Scientist: How does an antibody grip a mostly helical surface where charged side chains sit among greasy ones? That is the problem posed by this site on a polymerase nucleotidyl transferase domain-containing protein from Cytophagales.

The target is: MITAVQNKQQVFERVQSHQSALKQFGAARLGLFGSFVRDEQTVDSDVDIVVKFQEGQKKIRNLLDMADYLEALMGRKTDLLTWEGMAEFVRKYVSNEVEFISFTD

The starting Fv is: VH: EVQLVQSGAEVKKPGSSVKVSCKASGGSFSLTKFSWVRQAPGQGLEWMGAIYPAPSNGNYAQKFQGRVTITADESTSTAYMELSSLRSEDTAVYYCARRQFPPTDIDYWGQGTLVTVSS VL: NFMLTQPHSVSESPGKTVTISCTRSSGIILYFLLQWYQQRPGSAPTTVIYEDDERPSGVPDRFSGSIDSSSNSASLTISGLKTEDEADYYCQSYDYRVRHKVFGGGTKLTVL

Structure prediction before any mutation:
């Protein structure tokens, strides 16, 4: 049974330890932004994640399945966005704070 | 080649608990999502809850919250559903279903387990 | 959760076409997540349509699915009805807010 993530380090550790599954959903990179990346999260904060897909894997089904998996993995509400799907002002905001989580090859 | 084999039929008394097993063969156990769905006699399909075996968190329909526990055991490739405080309206066929990742075009269903709760 | 509403029963003659509706009660019906199951008496359900309009291998092309956003509903259409199509049919979608599967109430198809 998995408890809800409480901080940035826990988010990083869980994504890294489950990267095999995330790659099977088509993820090339995952980045953390929002309150968790700024260490400003509260008990009610969502986890905000941006995904960059592997070539040819950007499909609605993959995005929806990955979002479902990430909420189970984080143990709390998780917002998943594609890099290309963000409005320009959101992308600028995210670019200023995003921290990408290392995948191993 | 994916198969789900469920435990046998059970007859239970009101107030007791039942634990139904669902043994998977074929495919990867850890990279799946198991769902439990029941069907009372003459009634429709009712989703009870689901689990990913890893990270092993159960998610339950509100109606069953507090009475149902869904678990998974990787060493035996088996998912479980336990329903407590049984009542006669819990008489139903209980199905497990499996969604494989990466997604296939269908879910795989177990054969169903009849649980009869006598009043 | 939202609800998915289906007619309780439909009937039609062999060789004809039937359509079974599945209407979402609240929120917008989502594309790519709608499934249809066939269940014969005494058997587990089997998938006849996934991702709104895709057929699994082995399902005849007389089975088709669609989404109609204007009525917030999905439809299963069976043309060239055969007596073997007599079964219960369920639509199913997914509520991402709470991560729950949602089944329609089911439709009994009688082929006369």
């Amino acid at each position: 049974m998995i408890t809800a993530v409480q901080n940035k380090q826990q988010v990083f550790e869980r994504v890294q330890s489950h990267q095999s599954a995330l790659k099977q959903f088509g993820a090339a990179r995952l980045g953390l932004f929002g309150s968790f990346v700024r260490d400003e999260q509260t008990v009610d904060s969502d986890v905000d994640i941006v995904v960059k897909f592997q070539e040819g894997q950007k499909k609605i089904r993959n995005l929806l399945d990955m979002a479902d998996y990430l909420e189970a993995l984080m143990g709390r509400k998780t917002d998943l966005l594609t890099w290309e799907g963000m409005a320009e002002f959101v992308r600028k905001y995210v670019s200023n704070e995003v921290e990408f989580i290392s995948f191993t090859d | 080649e994916v198969q789900l084999v469920q435990s046998g039929a059970e007859v239970k008394k009101p107030g007791s608990s039942v634990k139904v097993s669902c043994k998977a063969s074929g495919g990867s156990f850890s990279l799946t999502k198991f769902s439990w769905v029941r069907q009372a006699p003459g009634q429709g399909l009712e989703w009870m809850g689901a689990i990913y075996p890893a990270p092993s968190n159960g998610n339950y329909a509100q109606k069953f919250q507090g009475r149902v526990t869904i678990t998974a055991d990787e060493s035996t490739s088996t998912a479980y559903m336990e329903l407590s405080s049984l009542r006669s309206e819990d008489t139903a066929v209980y199905y497990c279903a499996r969604r494989q990742f990466p997604p296939t075009d269908i879910d795989y269903w177990g054969q169903g387990t009849l649980v009869t709760v006598s009043s | 959760n939202f609800m998915l509403t289906q007619p309780h029963s439909v009937s039609e003659s062999p060789g004809k076409t039937v359509t079974i509706s599945c209407t979402r009660s609240s929120g917008i019906i989502l594309y790519f997540l709608l499934q249809w199951y066939q269940q014969r008496p005494g058997s587990a359900p089997t998938t006849v349509i996934y991702e709104d309009d895709e057929r699994p291998s082995g399902v005849p092309d007389r089975f088709s699915g669609s989404i109609d956003s204007s009525s917030n509903s999905a439809s299963l259409t069976i043309s060239g009805l055969k007596t073997e199509d007599e079964a219960d049919y369920y639509c199913q979608s997914y509520d991402y807010r709470v991560r729950h599967k949602v089944f329609g109430g089911g439709t009994k198809l009688t082929v006369l």

Colleague: Every structure and effect here is predicted by a model, with no binding measured. Numbering is sequential along each chain. Binder residues carry VH or VL, and the rest are the target's.

Scientist: With VL Leu33Tyr, is binding tightened or loosened?

Colleague: Seemingly neither, in the prediction. Both side chains rest against Leu64 from CDR-L1, so the ring finds no new partner. The starting design remains the current lead.

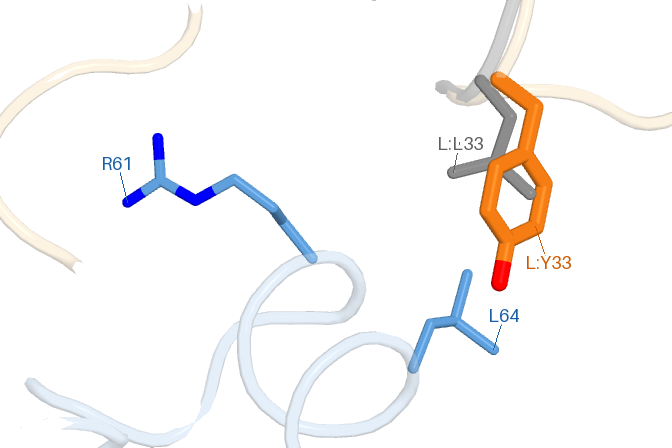
VL Leu33Tyr is shown with the old side chain gray, the new one orange, and target Arg61 and Leu64 blue. These views use one predicted model apiece and draw its polar contacts as dashes; the text follows the consensus of the predictions, so the two can differ.

Scientist: How does binding shift, if at all, with VH Ala54Asp?

Colleague: It shifts upward in the model, and this mutant becomes the current lead. In CDR-H2, alanine only grazes Tyr69, whereas aspartate hydrogen-bonds to His18. That polar pairing probably outweighs two losses: the VH Asn57 bond to the Ile2 backbone and the VL Phe32 contact with Ile60.

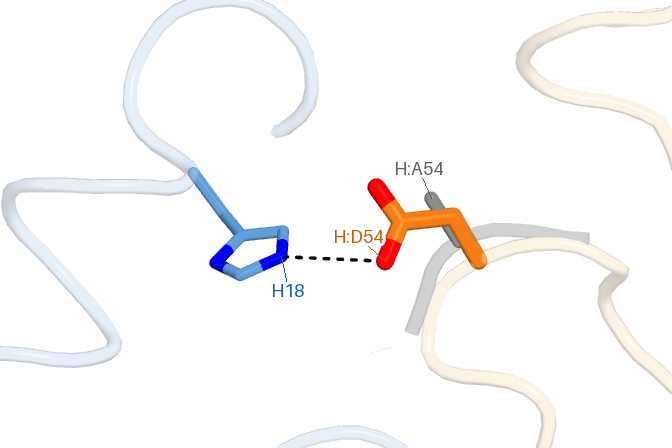
VH Ala54Asp is shown beside target His18.

Scientist: Does VH Pro55Ile bind more tightly than the current lead?

Colleague: No, about as tightly, by prediction, so proline stays. Either residue lies against Ile2, Tyr69, Ala72 and Leu73, a largely nonpolar patch. Next door, VH Asp54 trades its hydrogen bond from His18 to Tyr69.

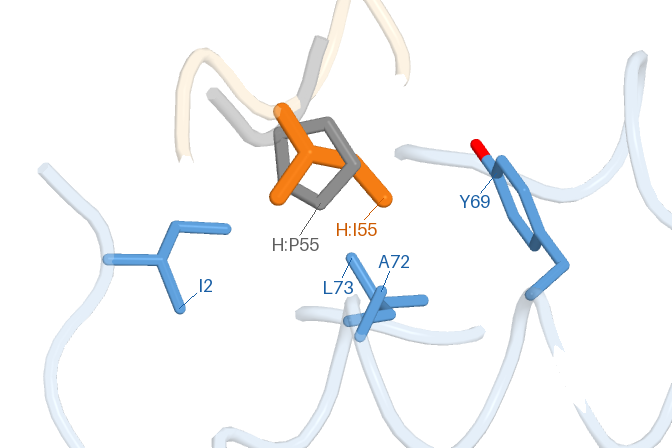
VH Pro55Ile is shown with target Ile2, Tyr69, Ala72 and Leu73.

Scientist: Rate VH Asn57Ala for its effect on binding.

Colleague: Neutral, most likely, in the model, and it isn't kept. Asparagine touches Ile2 and hydrogen-bonds to the Ala72 backbone, while alanine simply leans on Ala72. That bond appears dispensable.

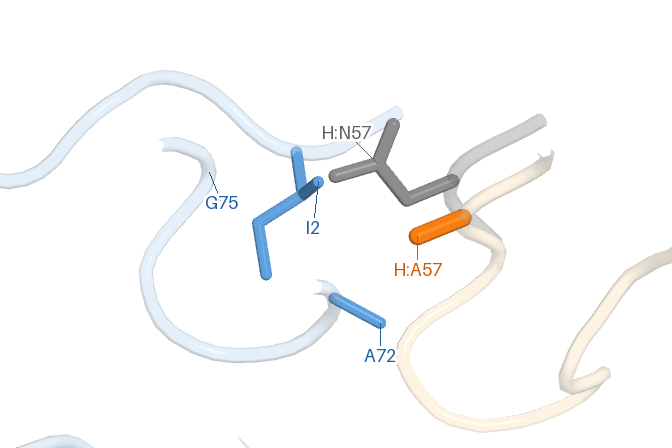
VH Asn57Ala is shown with target Ile2, Ala72 and Gly75.

Scientist: Does VL Leu33Gln tighten or loosen binding?

Colleague: Neither is predicted, so leucine stays. In the current lead it touches Ile60, Arg61 and Leu64. The more polar glutamine keeps only Leu64, but VL Phe32 regains Ile60, which may compensate.

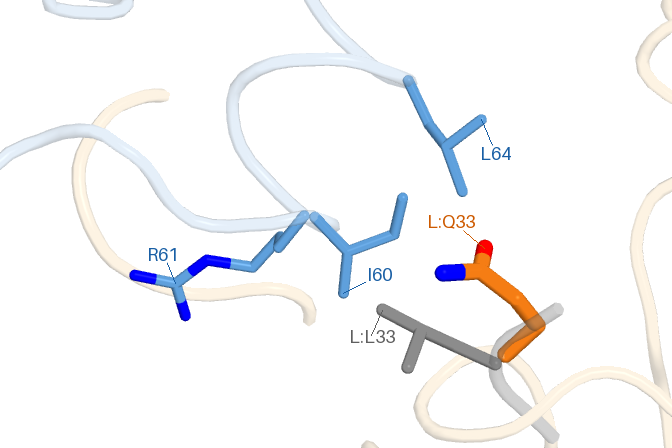
VL Leu33Gln is shown with target Ile60, Arg61 and Leu64.

Scientist: Can you tell me how binding shifts with VH Tyr52Arg?

Colleague: Sharply downward, in the prediction. This CDR-H2 tyrosine hydrogen-bonds to Asp68 and lies against Asp68, Tyr69 and Ala72. Arginine makes a salt bridge to Asp68 but leaves Ala72, the antibody shifts on the target, and VH Asp54 and VH Asn57 lose their hydrogen bonds. Matching the charge apparently cannot replace the ring's fit.

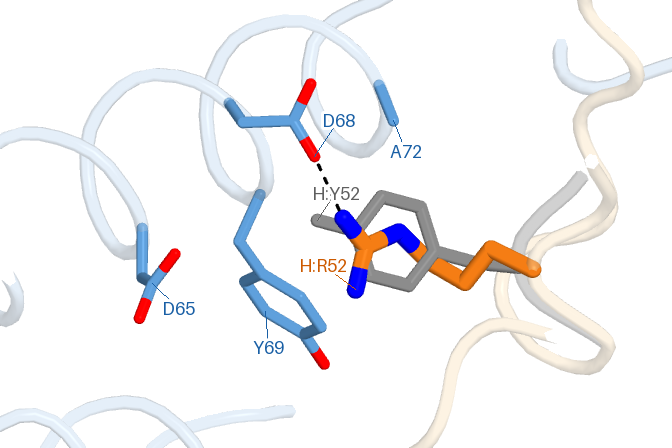
VH Tyr52Arg is shown with target Asp65, Asp68, Tyr69 and Ala72.

Scientist: Does the mutant combining VL Tyr31Val, VL Tyr94His and VL Arg99Glu bind more tightly than the current lead?

Colleague: No, far less tightly, as modelled. VL position 31 just brushes Ile60 either way. In CDR-L3, histidine loses the tyrosine's hydrogen bond to Asp68, and glutamate puts a negative charge beside that same acid, where arginine makes a salt bridge. Repulsion is a plausible cause, but no single edit can be blamed, and none is kept.

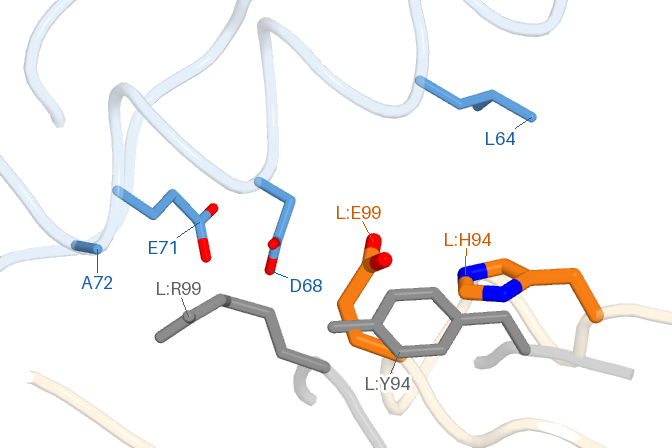
VL Arg99Glu and VL Tyr94His are shown with target Leu64, Asp68, Glu71 and Ala72.

Scientist: How would you rate VH Tyr52Leu?

Colleague: Very harmful to predicted binding. Leucine cannot hydrogen-bond to Asp68, loses Tyr69, and only skims Asp68 and Ala72. Being hydrophobic seems insufficient here without tyrosine's reach and hydroxyl.

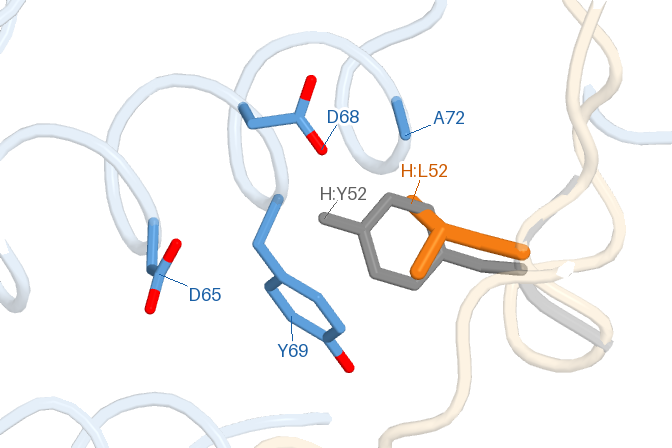
VH Tyr52Leu is shown with target Asp65, Asp68, Tyr69 and Ala72.

Scientist: With VH Phe101Gly, is binding tightened or loosened?

Colleague: Neither, by the look of the model, so phenylalanine stays. Its ring reaches from CDR-H3 to Phe25 and Asp65, while glycine makes no lasting contact. The contacts don't explain why removing it costs so little.

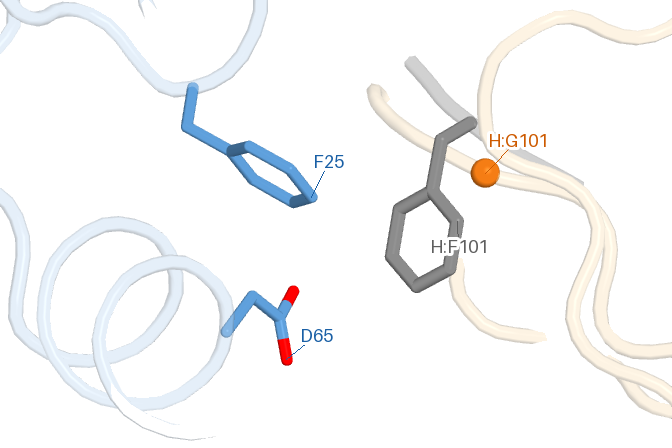
VH Phe101Gly is shown with target Phe25 and Asp65.

Scientist: What shift, if any, comes with VL Leu33Asp?

Colleague: Predicted binding doesn't shift appreciably, and the current lead stands. Aspartate exchanges leucine's packing against Ile60, Arg61 and Leu64 for a salt bridge to Arg61, while VL Phe32 gains contacts with Ile60 and Arg61. It looks like an even trade at a tolerant position.

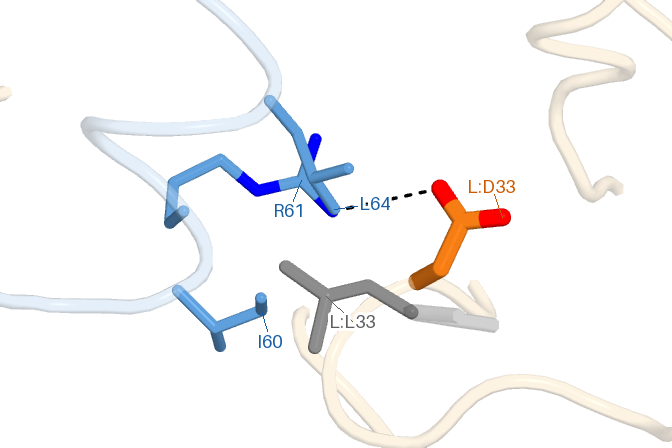
VL Leu33Asp is shown with target Ile60, Arg61 and Leu64.

Scientist: Does VH Leu31Glu bind more tightly than the current lead?

Colleague: Yes, more tightly, the model says, and it is carried forward alongside VH Ala54Asp. Leucine in CDR-H1 rests on Ala21 and Gln24, whereas glutamate hydrogen-bonds to Ser20 and Gln24. Their hydroxyl and amide are donors, which probably suits a carboxylate. VH Phe101 also leaves Asp65 and picks up Ala21, Gln24 and Tyr69.

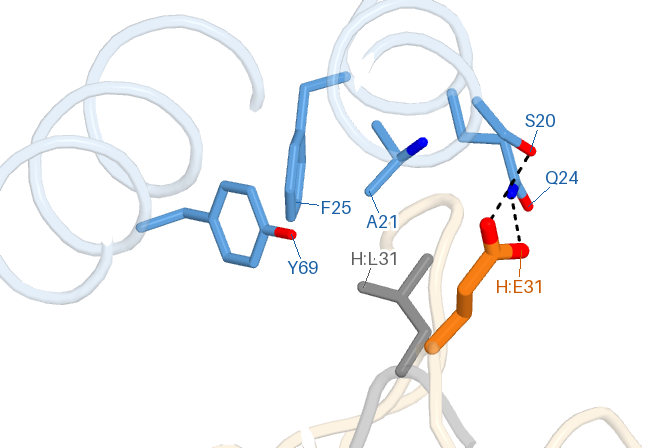
VH Leu31Glu is shown with target Ser20, Ala21, Gln24, Phe25 and Tyr69.

Scientist: Rate VH Arg99Glu.

Colleague: Very harmful, most likely, going by the prediction. This CDR-H3 arginine forms a salt bridge with Asp65 despite sitting near the positive Arg61. Glutamate holds neither, and the loop loses contacts with Phe25, Arg61 and Tyr69. The bridge may help position the whole loop.

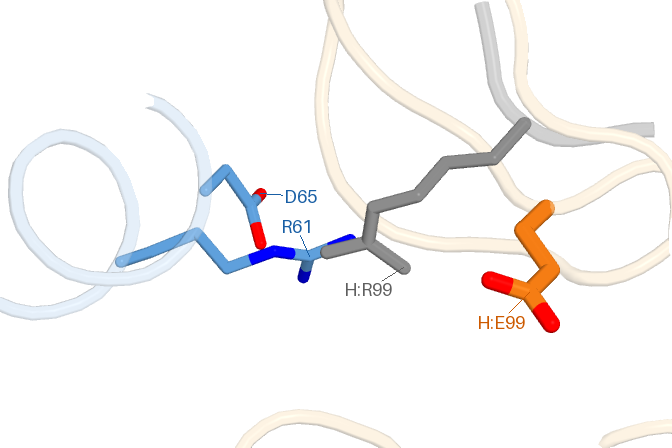
VH Arg99Glu is shown with target Arg61 and Asp65.

Scientist: On the other chain, does VL Arg99Tyr tighten or loosen binding?

Colleague: Seemingly neither, as computed, so arginine stays. It bridges to Asp68 and touches Glu71 and Ala72. Tyrosine gives up the bridge but spreads over Leu64, Ala67, Asp68 and Glu71, and that packing may repay the loss.

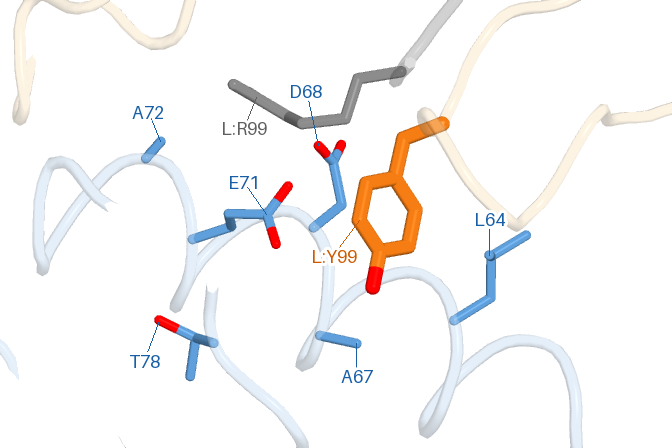
VL Arg99Tyr is shown with target Leu64, Ala67, Asp68, Glu71 and Ala72.

Scientist: How does binding shift, if at all, with VH Phe101Leu?

Colleague: It shifts far downward in the model. The ring now touches Ala21, Gln24, Phe25 and Tyr69. Leucine keeps only Gln24 and Phe25, and VH Pro102 and VH Pro103 lose contacts too. Glycine's neutral result comes from before VH Leu31Glu, so the ring may matter more in its new setting, or leucine's branched shape may disturb the loop.

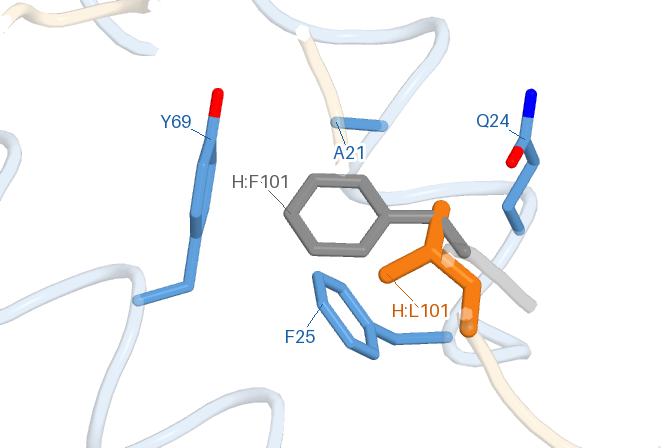
VH Phe101Leu is shown with target Ala21, Gln24, Phe25 and Tyr69.

Scientist: With VH Pro55Ile, VH Gly58Ala and VL Ile29Ser together, is binding tighter than in the current lead?

Colleague: Yes, it is predicted to be tighter, and all three are kept. The new VH isoleucine adds Tyr69 to proline's contacts with Ile2, Ala72 and Leu73, and VH Asp54 switches its bond from His18 to Tyr69. The other two positions have no stable target contact before or after. Since VH Pro55Ile alone is neutral in an earlier lead, the credit stays with the combination.

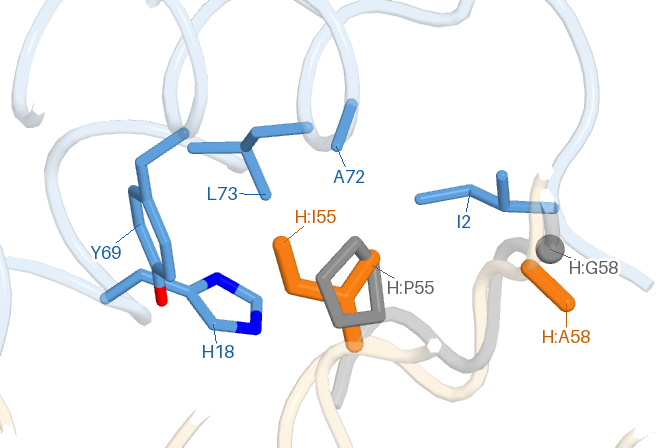
VH Pro55Ile and VH Gly58Ala are shown with target Ile2, His18, Tyr69, Ala72 and Leu73.

Scientist: What is your rating of VH Tyr52Val?

Colleague: Very harmful to modelled binding. Valine loses the Asp68 bond and Ala72 contact and scarcely reaches Tyr69, while VH Asp54 and VH Asn57 also lose contacts. As with arginine and leucine, what is missing seems to be a flat ring with a polar tip.

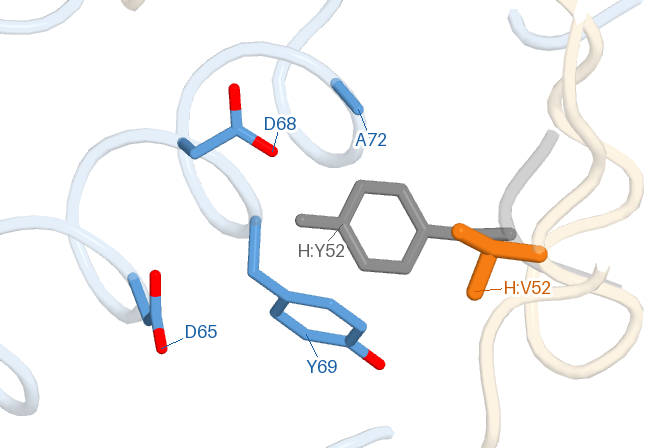
VH Tyr52Val is shown with target Asp65, Asp68, Tyr69 and Ala72.

Scientist: With VH Pro102Val, is binding tightened or loosened?

Colleague: Neither, the prediction suggests, so proline stays. It touches Phe25 and Arg61, whereas valine meets Gln24, and a backbone hydrogen bond between VH Thr104 and Arg61 disappears. The loop seems to tolerate either arrangement.

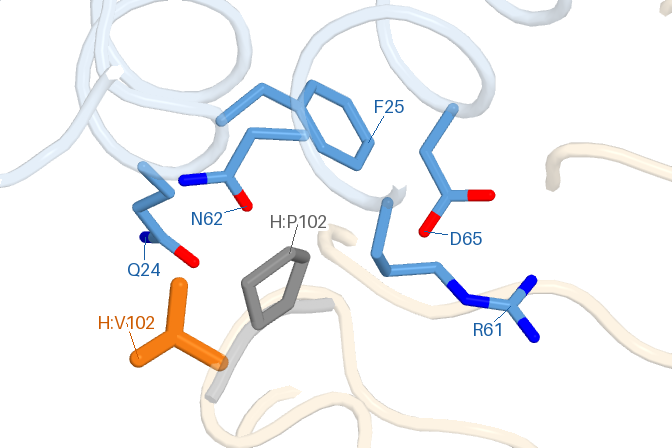
VH Pro102Val is shown with target Gln24, Phe25, Arg61, Asn62 and Asp65.

Scientist: Which design is best overall?

Colleague: The one carrying VH Leu31Glu, VH Ala54Asp, VH Pro55Ile, VH Gly58Ala and VL Ile29Ser. It is predicted to bind far better than the start, with a confidently modelled interface.

Its sequence is: VH: EVQLVQSGAEVKKPGSSVKVSCKASGGSFSETKFSWVRQAPGQGLEWMGAIYPDISNANYAQKFQGRVTITADESTSTAYMELSSLRSEDTAVYYCARRQFPPTDIDYWGQGTLVTVSS VL: NFMLTQPHSVSESPGKTVTISCTRSSGISLYFLLQWYQQRPGSAPTTVIYEDDERPSGVPDRFSGSIDSSSNSASLTISGLKTEDEADYYCQSYDYRVRHKVFGGGTKLTVL

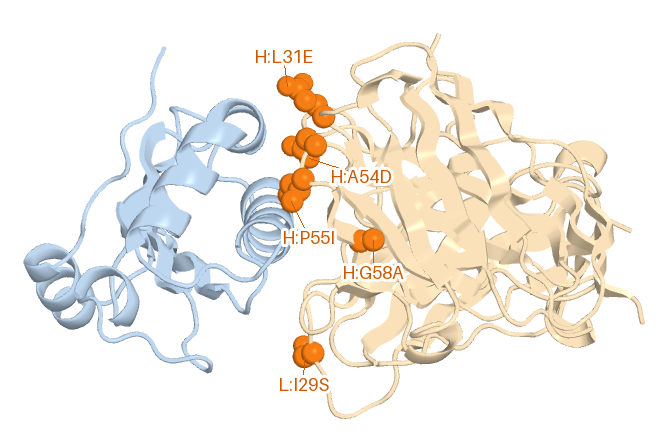
The final complex is shown with the target pale blue, the binder pale orange, and side chains that differ from the start as orange spheres.

Scientist: So what does this target want from a binder?

Colleague: The predictions favor donors and positive charges around its acids. VH Tyr52, VH Lys33, VL Tyr94 and VL Arg99 surround Asp68, though tyrosine can replace the last, and VH Arg99 pairs with Asp65. They also favor carboxylates at VH 31, facing Ser20 and Gln24, and at VH 54, facing His18 or Tyr69. Nonpolar packing comes from isoleucine or proline at VH 55, near Ile2 and Leu73, and from VH Phe101 against Phe25.

VL 33, VH 57 and VH 102 accept the substitutions tried without clear gain. The predictions argue against replacing VH Tyr52, reversing the charge of VH Arg99, putting leucine at VH 101, or stripping Asp68 of its VL partners while placing an acid beside it.